The target is the CipC-like antibiotic response protein from Cytospora: MVFGFGESKDARDQVYDGQPHEGHTSHELIGSAAGFEAVRLWEKKQREEGKPVEHSTAKELIAAAAGFEVDKLIETKGLDFVDREKAKHQAKRQAEELYNQQYGEREQFHPDHEGPREFQGY

The starting design is a 79-residue minibinder: SKEKKYDAIFKQLAKILYKALKDDPKEAKQMIKFFIEQMDEVSPKAQKQLVKVLKKEFPKHFDEFKKLFDEAVAEVRAQ

The predicted pose of the binder on its target:
């Protein structure tokens, strides 16, 4: 199960800006937040330095970034009660889905193409 | 230890970097720079763990990886 941009943005803001509650914090919430953030950070970097990137390469990088982002959240927010492997799986799926929704109908990622409105304001 | 939690991710990243290195070392360096910036937000020890994983997984290419890694670190710190 994966979210769209609106719900994953809400998950990201809840987790990064709030205080995740053990009773309301799941691997799905953490994964959705991490997946959103991984794509956001990756594409920000590409737009700053970038050249076009084939979809397969972009998705592999975003998946690795999503997994790493889960580890960062668990460590920095004290979320050891969360199932780390399930959260990473969710994060990788979430990141790939967001990428496909935004860029999947194009031939490749291009830094000049319009990005998601939900990534603005960070 | 924090080093254990990155092991699977760093193995995945090492494979991506190996493929990029075969195609374009400049692109491999840019990928390294992106992840160094993410690692600097968390811990300098994560960088050492990535270097250990690269040496273990791709020992024949490690010298080339290490050169690109050191260049990437220098470029990120110069920003």
């Amino acid at each position: 199960m994966v979210f769209g941009f609106g719900e994953s943005k809400d998950a990201r803001d809840q987790v990064y800006d709030g205080q995740p509650h053990e009773g309301h914090t799941s691997h799905e919430l953490i994964g959705s937040a991490a997946g959103f953030e991984a794509v956001r950070l990756w594409e920000k970097k590409q737009r700053e330095e970038g050249k076009p990137v084939e979809h397969s390469t972009a998705k592999e990088l975003i998946a690795a970034a999503a997994g790493f982002e889960v580890d960062k959240l668990i460590e920095t927010k004290g979320l050891d009660f969360v199932d780390r492997e399930k959260a990473k799986h969710q994060a990788k799926r979430q990141a790939e889905e967001l990428y496909n929704q935004q860029y999947g109908e194009r031939e490749q990622f291009h830094p000049d193409h319009e990005g998601p409105r939900e990534f603005q304001g960070y | 230890s924090k080093e254990k939690k990155y092991d699977a991710i760093f193995k995945q990243l090492a494979k991506i970097l190996y493929k990029a290195l075969k195609d374009d070392p400049k692109e491999a360096k840019q990928m390294i720079k992106f992840f160094i910036e993410q690692m600097d937000e968390v811990s300098p020890k994560a960088q050492k763990q990535l270097v250990k994983v690269l040496k273990k997984e791709f020992p024949k290419h490690f010298d080339e990886f290490k050169k690109l890694f050191d260049e990437a670190v220098a470029e990120v710190r110069a920003q």

None of these binders has been made or tested, so all structures and binding effects are predictions.

What happens to binding if we change the binder's lysine 2 to histidine? Predicted binding is roughly unchanged. Neither side chain keeps a steady contact with the target from this loop position, and the starting design remains the reference.

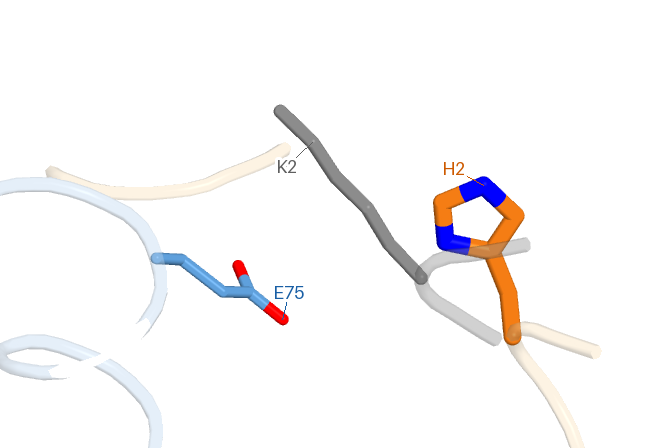
Lysine 2 to histidine with target Glu75, showing the old side chain in gray, the new in orange and the target in blue. These views use one predicted model apiece and draw its polar contacts as dashes; some don't hold up in repeat predictions, and the text doesn't count them.

Does a mutant with lysine 2 to glycine, isoleucine 16 to valine and glutamine 38 to leucine bind less well than the reference? No, it is predicted to bind far better, and becomes the reference. Gly2 makes no lasting contact, and Val16 keeps the first helix against the target's Glu60 and Leu61. On the second helix, Leu38 adds target Ala65 to glutamine's contact with Phe68. Leucine plausibly suits that nonpolar patch better, though no edit is tried alone.

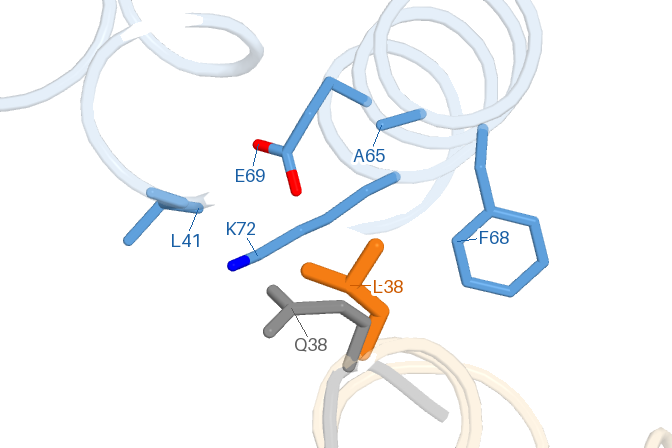
Glutamine 38 to leucine, with target Leu41, Ala65 and Phe68.

What do glutamate 27 to histidine, methionine 39 to arginine and glutamate 41 to alanine do to the interaction? They loosen it greatly in the prediction, which finds no reliable binding arrangement. Glu27 only grazed the target, but Met39 lay against its Phe68 and Glu41 formed a salt bridge with its Lys72. Putting a charge beside that ring and removing the bridge could both hurt.

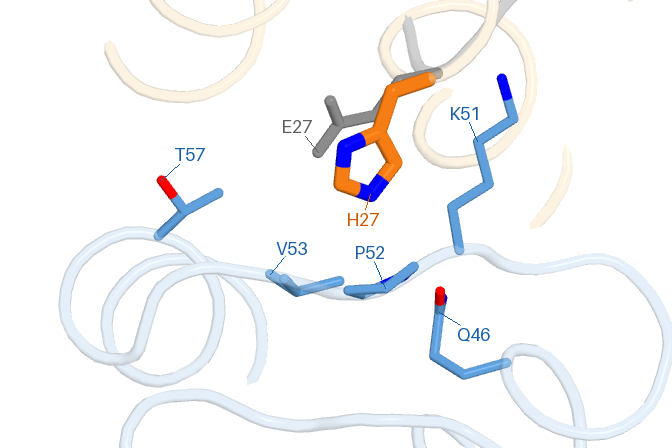
Glutamate 27 to histidine, with target Gln46, Lys51 and Val53.

What follows from glutamine 30 to asparagine, phenylalanine 34 to isoleucine and valine 42 to tryptophan? Decline, a steep one, in predicted binding. With no trustworthy placement of the binder, only the old contacts offer clues. Gln30 touched target Glu49, Phe34 nestled among Leu41, Trp42, Lys45 and Ala65, and Val42 met Phe68 and Lys72. Isoleucine may underfill its site, while tryptophan may crowd its own.

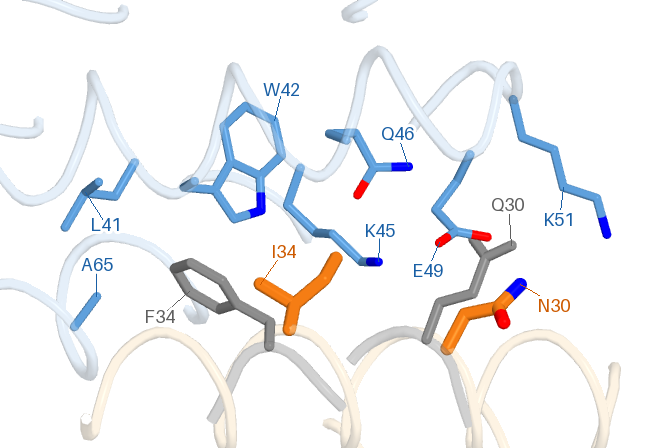
Phenylalanine 34 to isoleucine and glutamine 30 to asparagine, with target Trp42, Lys45 and Glu49.

What happens when the binder carries lysine 33 to methionine, phenylalanine 35 to isoleucine and glutamate 37 to aspartate? Predicted binding deteriorates. Neutral Met33 loses the salt bridge to target Glu49, and the shorter Asp37 loses the one to Lys45. Phe35 covered the target's Ala64 and Ala65, whereas Ile35 merely brushes Leu61. Removing a possible repulsion between binder Lys33 and target Lys45 apparently cannot compensate.

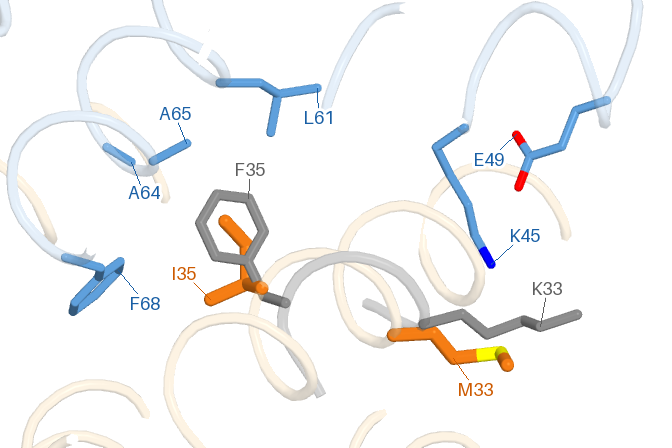
Phenylalanine 35 to isoleucine and lysine 33 to methionine, with target Glu49, Ala64 and Ala65.

True or false: isoleucine 9 to asparagine changes binding very little? False; predicted binding improves, and this mutant becomes the reference. Asn9, on the first helix, still rests against the target's Gly67 and Phe68, and its amide adds a hydrogen bond to Lys92. That polar partner probably explains the advantage over a purely hydrophobic side chain, though neighboring contacts also shift.

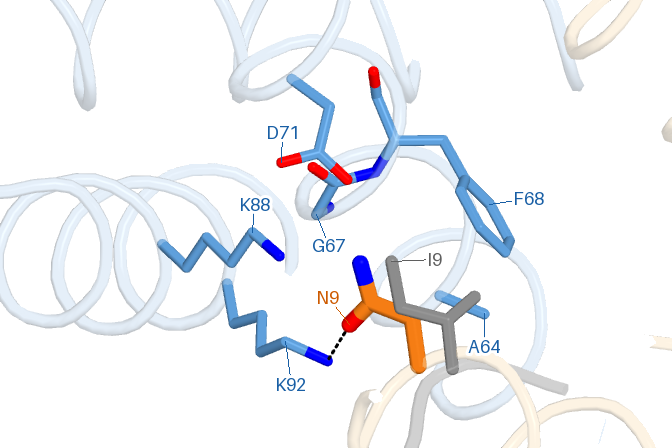
Isoleucine 9 to asparagine, with target Gly67, Phe68 and Lys92.

What happens if we go with alanine 20 to isoleucine? Predicted binding improves greatly, and the edit is carried forward. Ala20 had no steady contact, but Ile20 reaches the target's Thr57 and Leu61, likely filling empty space with nonpolar surface. Next door, binder Lys19 gains hydrogen bonds to target Ser56 and Thr57.

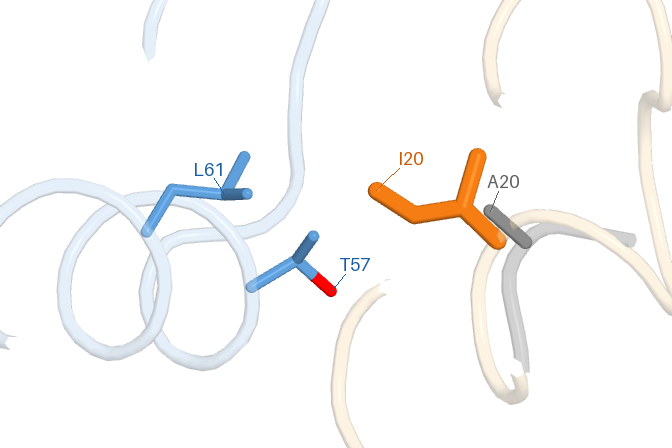
Alanine 20 to isoleucine, with target Thr57 and Leu61.

Does the leucine 13 to tyrosine mutant bind less well than the reference? Yes, much less well, according to the prediction. Leu13 sat against target Ala64 and Phe68, while Tyr13 trades Phe68 for Leu61. Binder Asn9 also loses its hydrogen bonds to target Lys92 and the Ala64 backbone, suggesting that the larger ring disturbs the fit nearby.

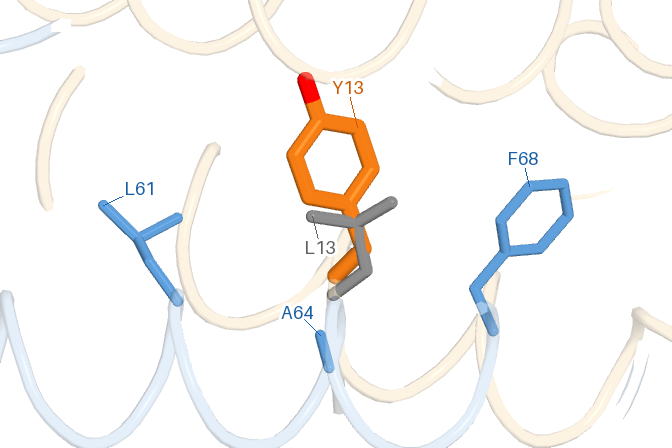
Leucine 13 to tyrosine, with target Leu61, Ala64 and Phe68.

What do phenylalanine 10 to alanine and lysine 67 to arginine do to the interaction? They are predicted to tighten it, and both join the reference. Ala10 keeps only a glancing touch on target Phe68, and position 67, on the binder's fourth helix, has no steady contact either way. Those contacts don't explain the gain. It may be indirect, since binder Leu38 regains Phe68 and binder Lys5 recovers a salt bridge with target Glu75.

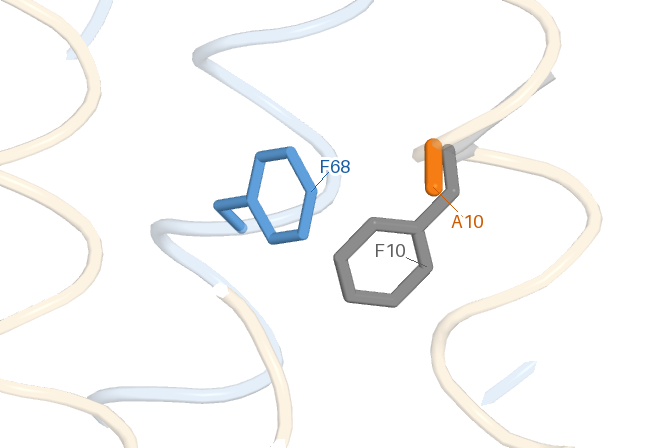
Phenylalanine 10 to alanine, with target Phe68.

What follows from alanine 10 to tryptophan and glutamate 41 to tyrosine? Decline, by prediction. Trp10 restores aromatic packing against target Phe68, but uncharged Tyr41 loses the salt bridge and packing with Lys72. Binder Lys5 also lets go of target Glu75. The lost charge pairs may outweigh the added ring.

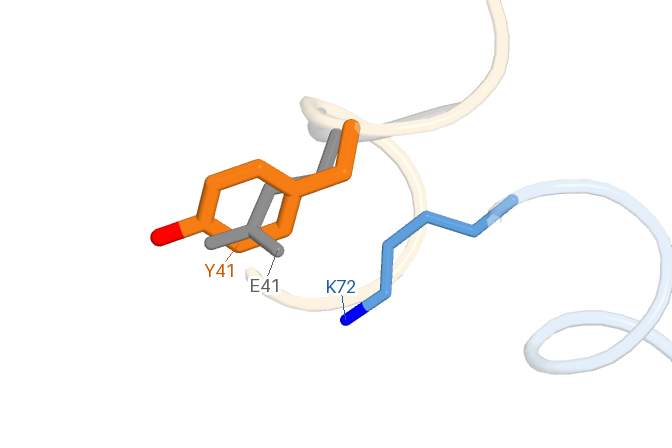
Glutamate 41 to tyrosine, with target Lys72.

What happens when the binder carries leucine 13 to tryptophan and valine 42 to asparagine? Binding is expected to weaken. Trp13 leaves target Ala64 for Phe68, and Asn42 exchanges packing against Asp71 and Lys72 for a hydrogen bond to Glu75. Binder Lys5 loses its bridge to that same glutamate, so the new bond may bring little net benefit.

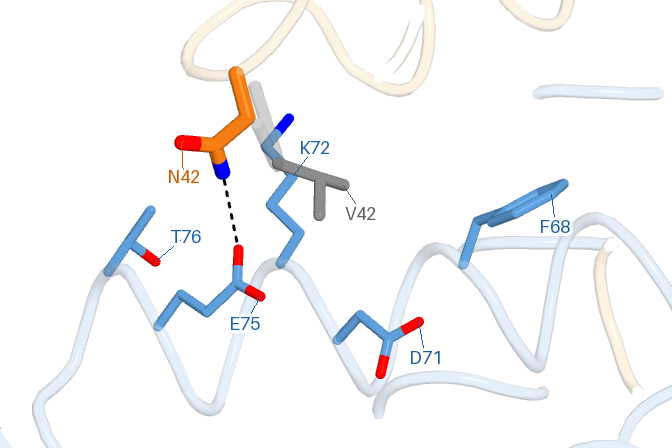
Valine 42 to asparagine, with target Asp71, Lys72 and Glu75.

True or false: leucine 38 to histidine, glutamate 41 to tyrosine and valine 42 to tryptophan change binding very little? False; predicted binding falls sharply. The more polar His38 abandons the target's Ala65 and Phe68 for its Leu41. The binder's Tyr41 only skims target Glu75, and its Trp42 finds no stable partner. This end of the second helix thus gives up its hold on target Phe68 and Lys72 at the edited positions, a likely cause of the drop.

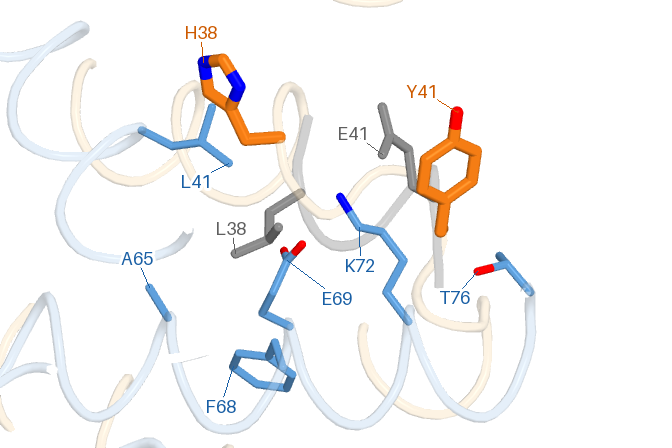
Leucine 38 to histidine and glutamate 41 to tyrosine, with target Ala65, Phe68 and Lys72.

What happens if we go with glutamate 27 to serine? Predicted binding stays about level, and the reference stands. Glu27 only brushed the target's Gln46 and Lys51, and Ser27 still brushes Lys51. This peripheral position seems to need neither glutamate's length nor its charge.

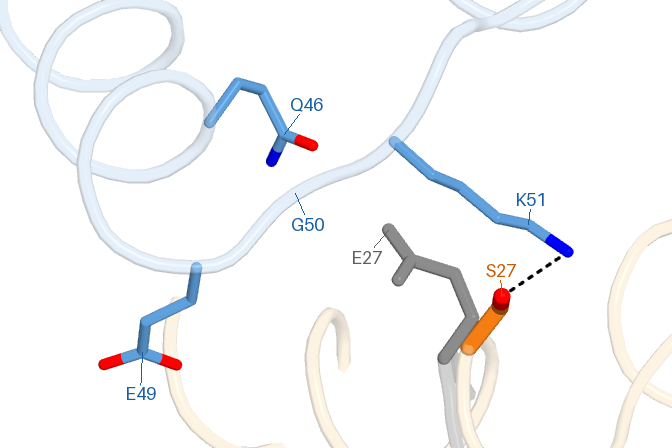
Glutamate 27 to serine, with target Gln46 and Lys51.

Does a mutant with phenylalanine 34 to tyrosine, phenylalanine 35 to tryptophan and valine 42 to asparagine bind less well than the reference? Yes, its modelled binding is weaker. Tyr34 keeps the old contacts, adding target Leu61 and a hydrogen bond to the target's Ala38 backbone. But Trp35 loses Leu61 and Ala64, and Asn42 drops away from Asp71 and Lys72. These losses could mask any benefit from tyrosine.

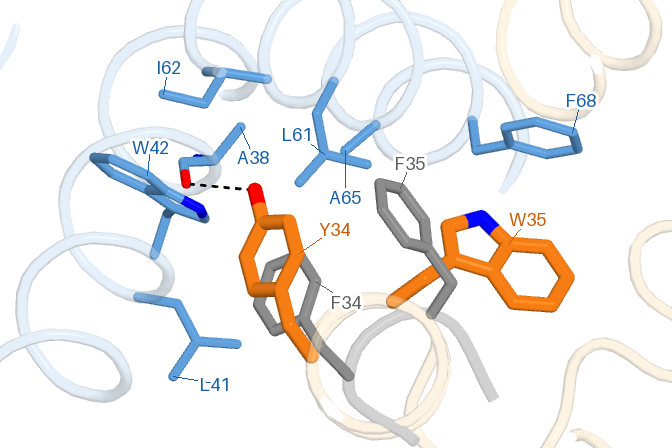
Phenylalanine 34 to tyrosine and phenylalanine 35 to tryptophan, with target Ala38, Leu61 and Phe68.

What do glutamine 12 to glutamate and methionine 31 to glycine do to the interaction? They loosen it considerably in the prediction, and the binder shifts on the target. Glu12 turns a hydrogen bond with target Lys92 into a salt bridge, but Gly31 almost loses the Leu61 contact that methionine supplied. Glycine removes nonpolar surface and tends to destabilize helices, making it the likelier culprit.

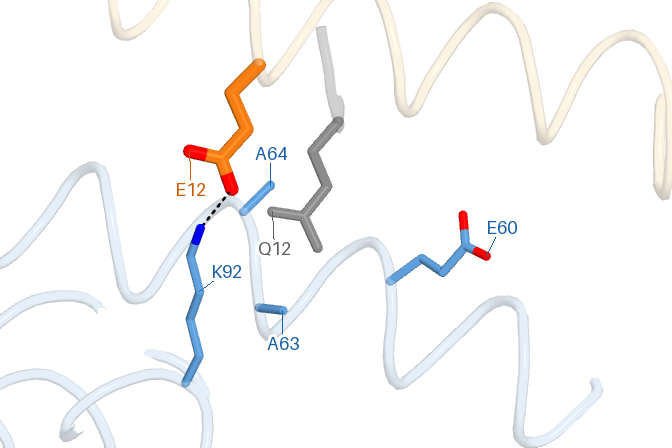
Glutamine 12 to glutamate, with target Ala64 and Lys92.

What follows from tyrosine 6 to leucine and phenylalanine 34 to tryptophan? Decline, and a large one in the prediction. Tyr6 lay against target Phe68 and Asp71 and hydrogen-bonded to Glu75. Leu6, shorter and lacking a hydroxyl, keeps none of this. Trp34 swaps target Leu41 for Leu61, so an altered fit there may contribute too.

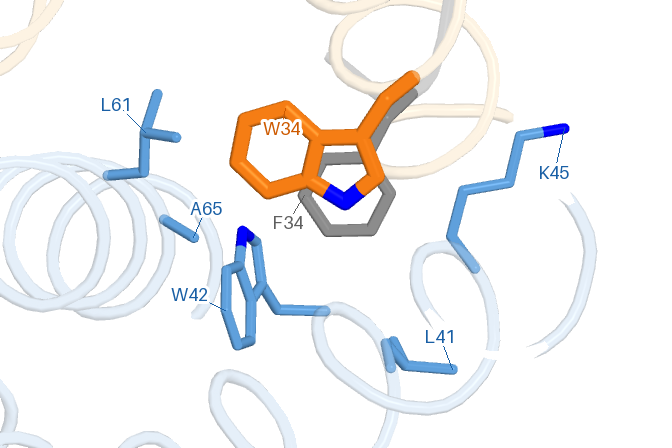
Phenylalanine 34 to tryptophan, with target Leu41, Trp42 and Leu61.

What happens when the binder carries leucine 13 to alanine, methionine 31 to glutamine and leucine 38 to tyrosine? Predicted binding deteriorates badly. Ala13 trades target Ala64 for Phe68. Gln31 keeps Leu61 and hydrogen-bonds to the target's Trp42 and Gln46, while Tyr38 leaves Phe68 and bonds to Glu69. Polar groups must shed water to form such bonds, which may make them poor substitutes for hydrophobic packing here.

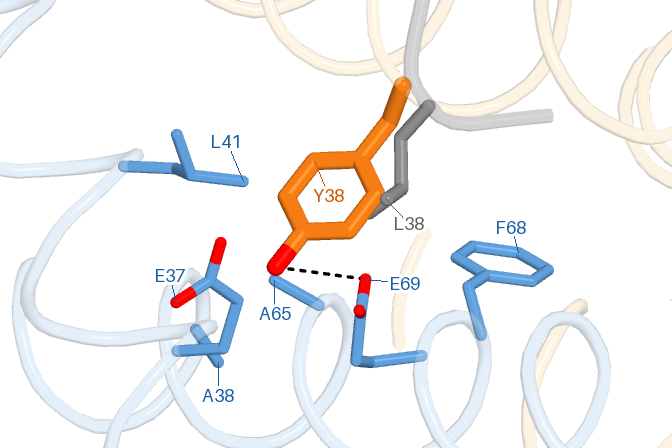
Leucine 38 to tyrosine, with target Ala65, Phe68 and Glu69.

True or false: asparagine 9 to threonine and phenylalanine 35 to methionine change binding very little? False; predicted binding is far weaker. Thr9 hydrogen-bonds to target Asp71 and Lys88 in place of Lys92 and the Ala64 backbone. Met35 hardly reaches Leu61, where phenylalanine spanned Leu61, Ala64, Ala65 and Phe68. Losing that broad cover is probably costly.

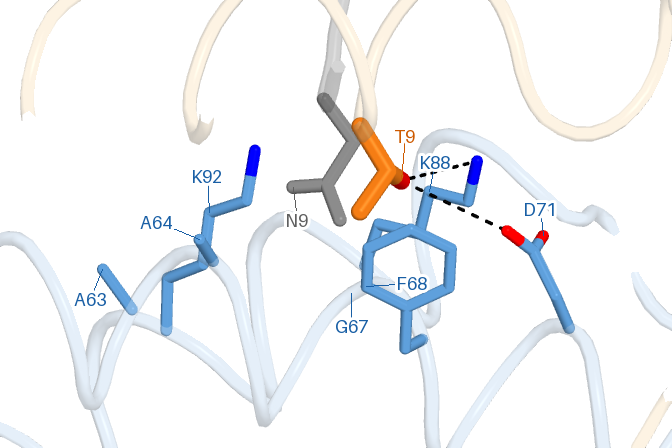
Asparagine 9 to threonine, with target Ala64, Asp71, Lys88 and Lys92.

The best design, predicted to bind far better than the start, carries Gly2, Asn9, Ala10, Val16, Ile20, Leu38 and Arg67: SGEKKYDANAKQLAKVLYKILKDDPKEAKQMIKFFIELMDEVSPKAQKQLVKVLKKEFPKHFDEFKRLFDEAVAEVRAQ

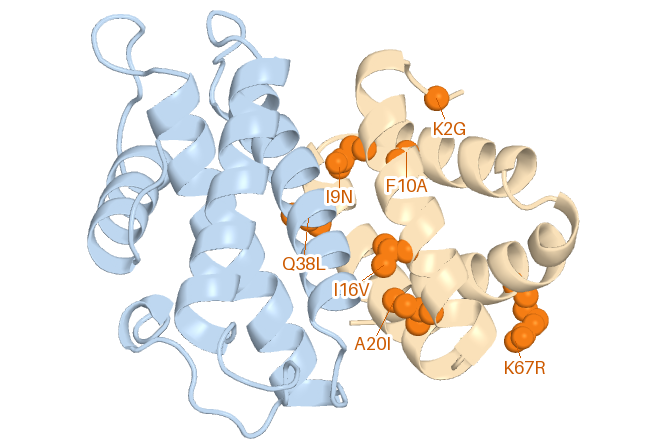
The final complex, with the target pale blue, the binder pale orange and the changed side chains as orange spheres.

The predictions favor two binder helices laying nonpolar side chains over the target's Leu61, Ala64, Ala65 and Phe68. The first offers medium-sized aliphatic residues in Leu13, Val16 and Ile20. The second offers Met31, Leu38, Met39 and Val42, plus the aromatic Phe35 and Phe34, the latter reaching target Leu41 and Trp42.

Around this core, they favor matched polar groups: binder Asn9 and Gln12 toward target Lys92, Lys5 and Tyr6 toward Glu75, Lys19 toward Glu60, Asp24 toward Lys51, and Glu41 toward Lys72. Binder positions 2 and 27 look tolerant, and position 10 can be small.

The predictions argue against a bulky ring at binder position 13. Less certainly, because those edits came in groups, they also disfavor replacing Phe35, Val42 or Glu41, stripping the side chain from 31, and putting polar or charged residues at 38 and 39.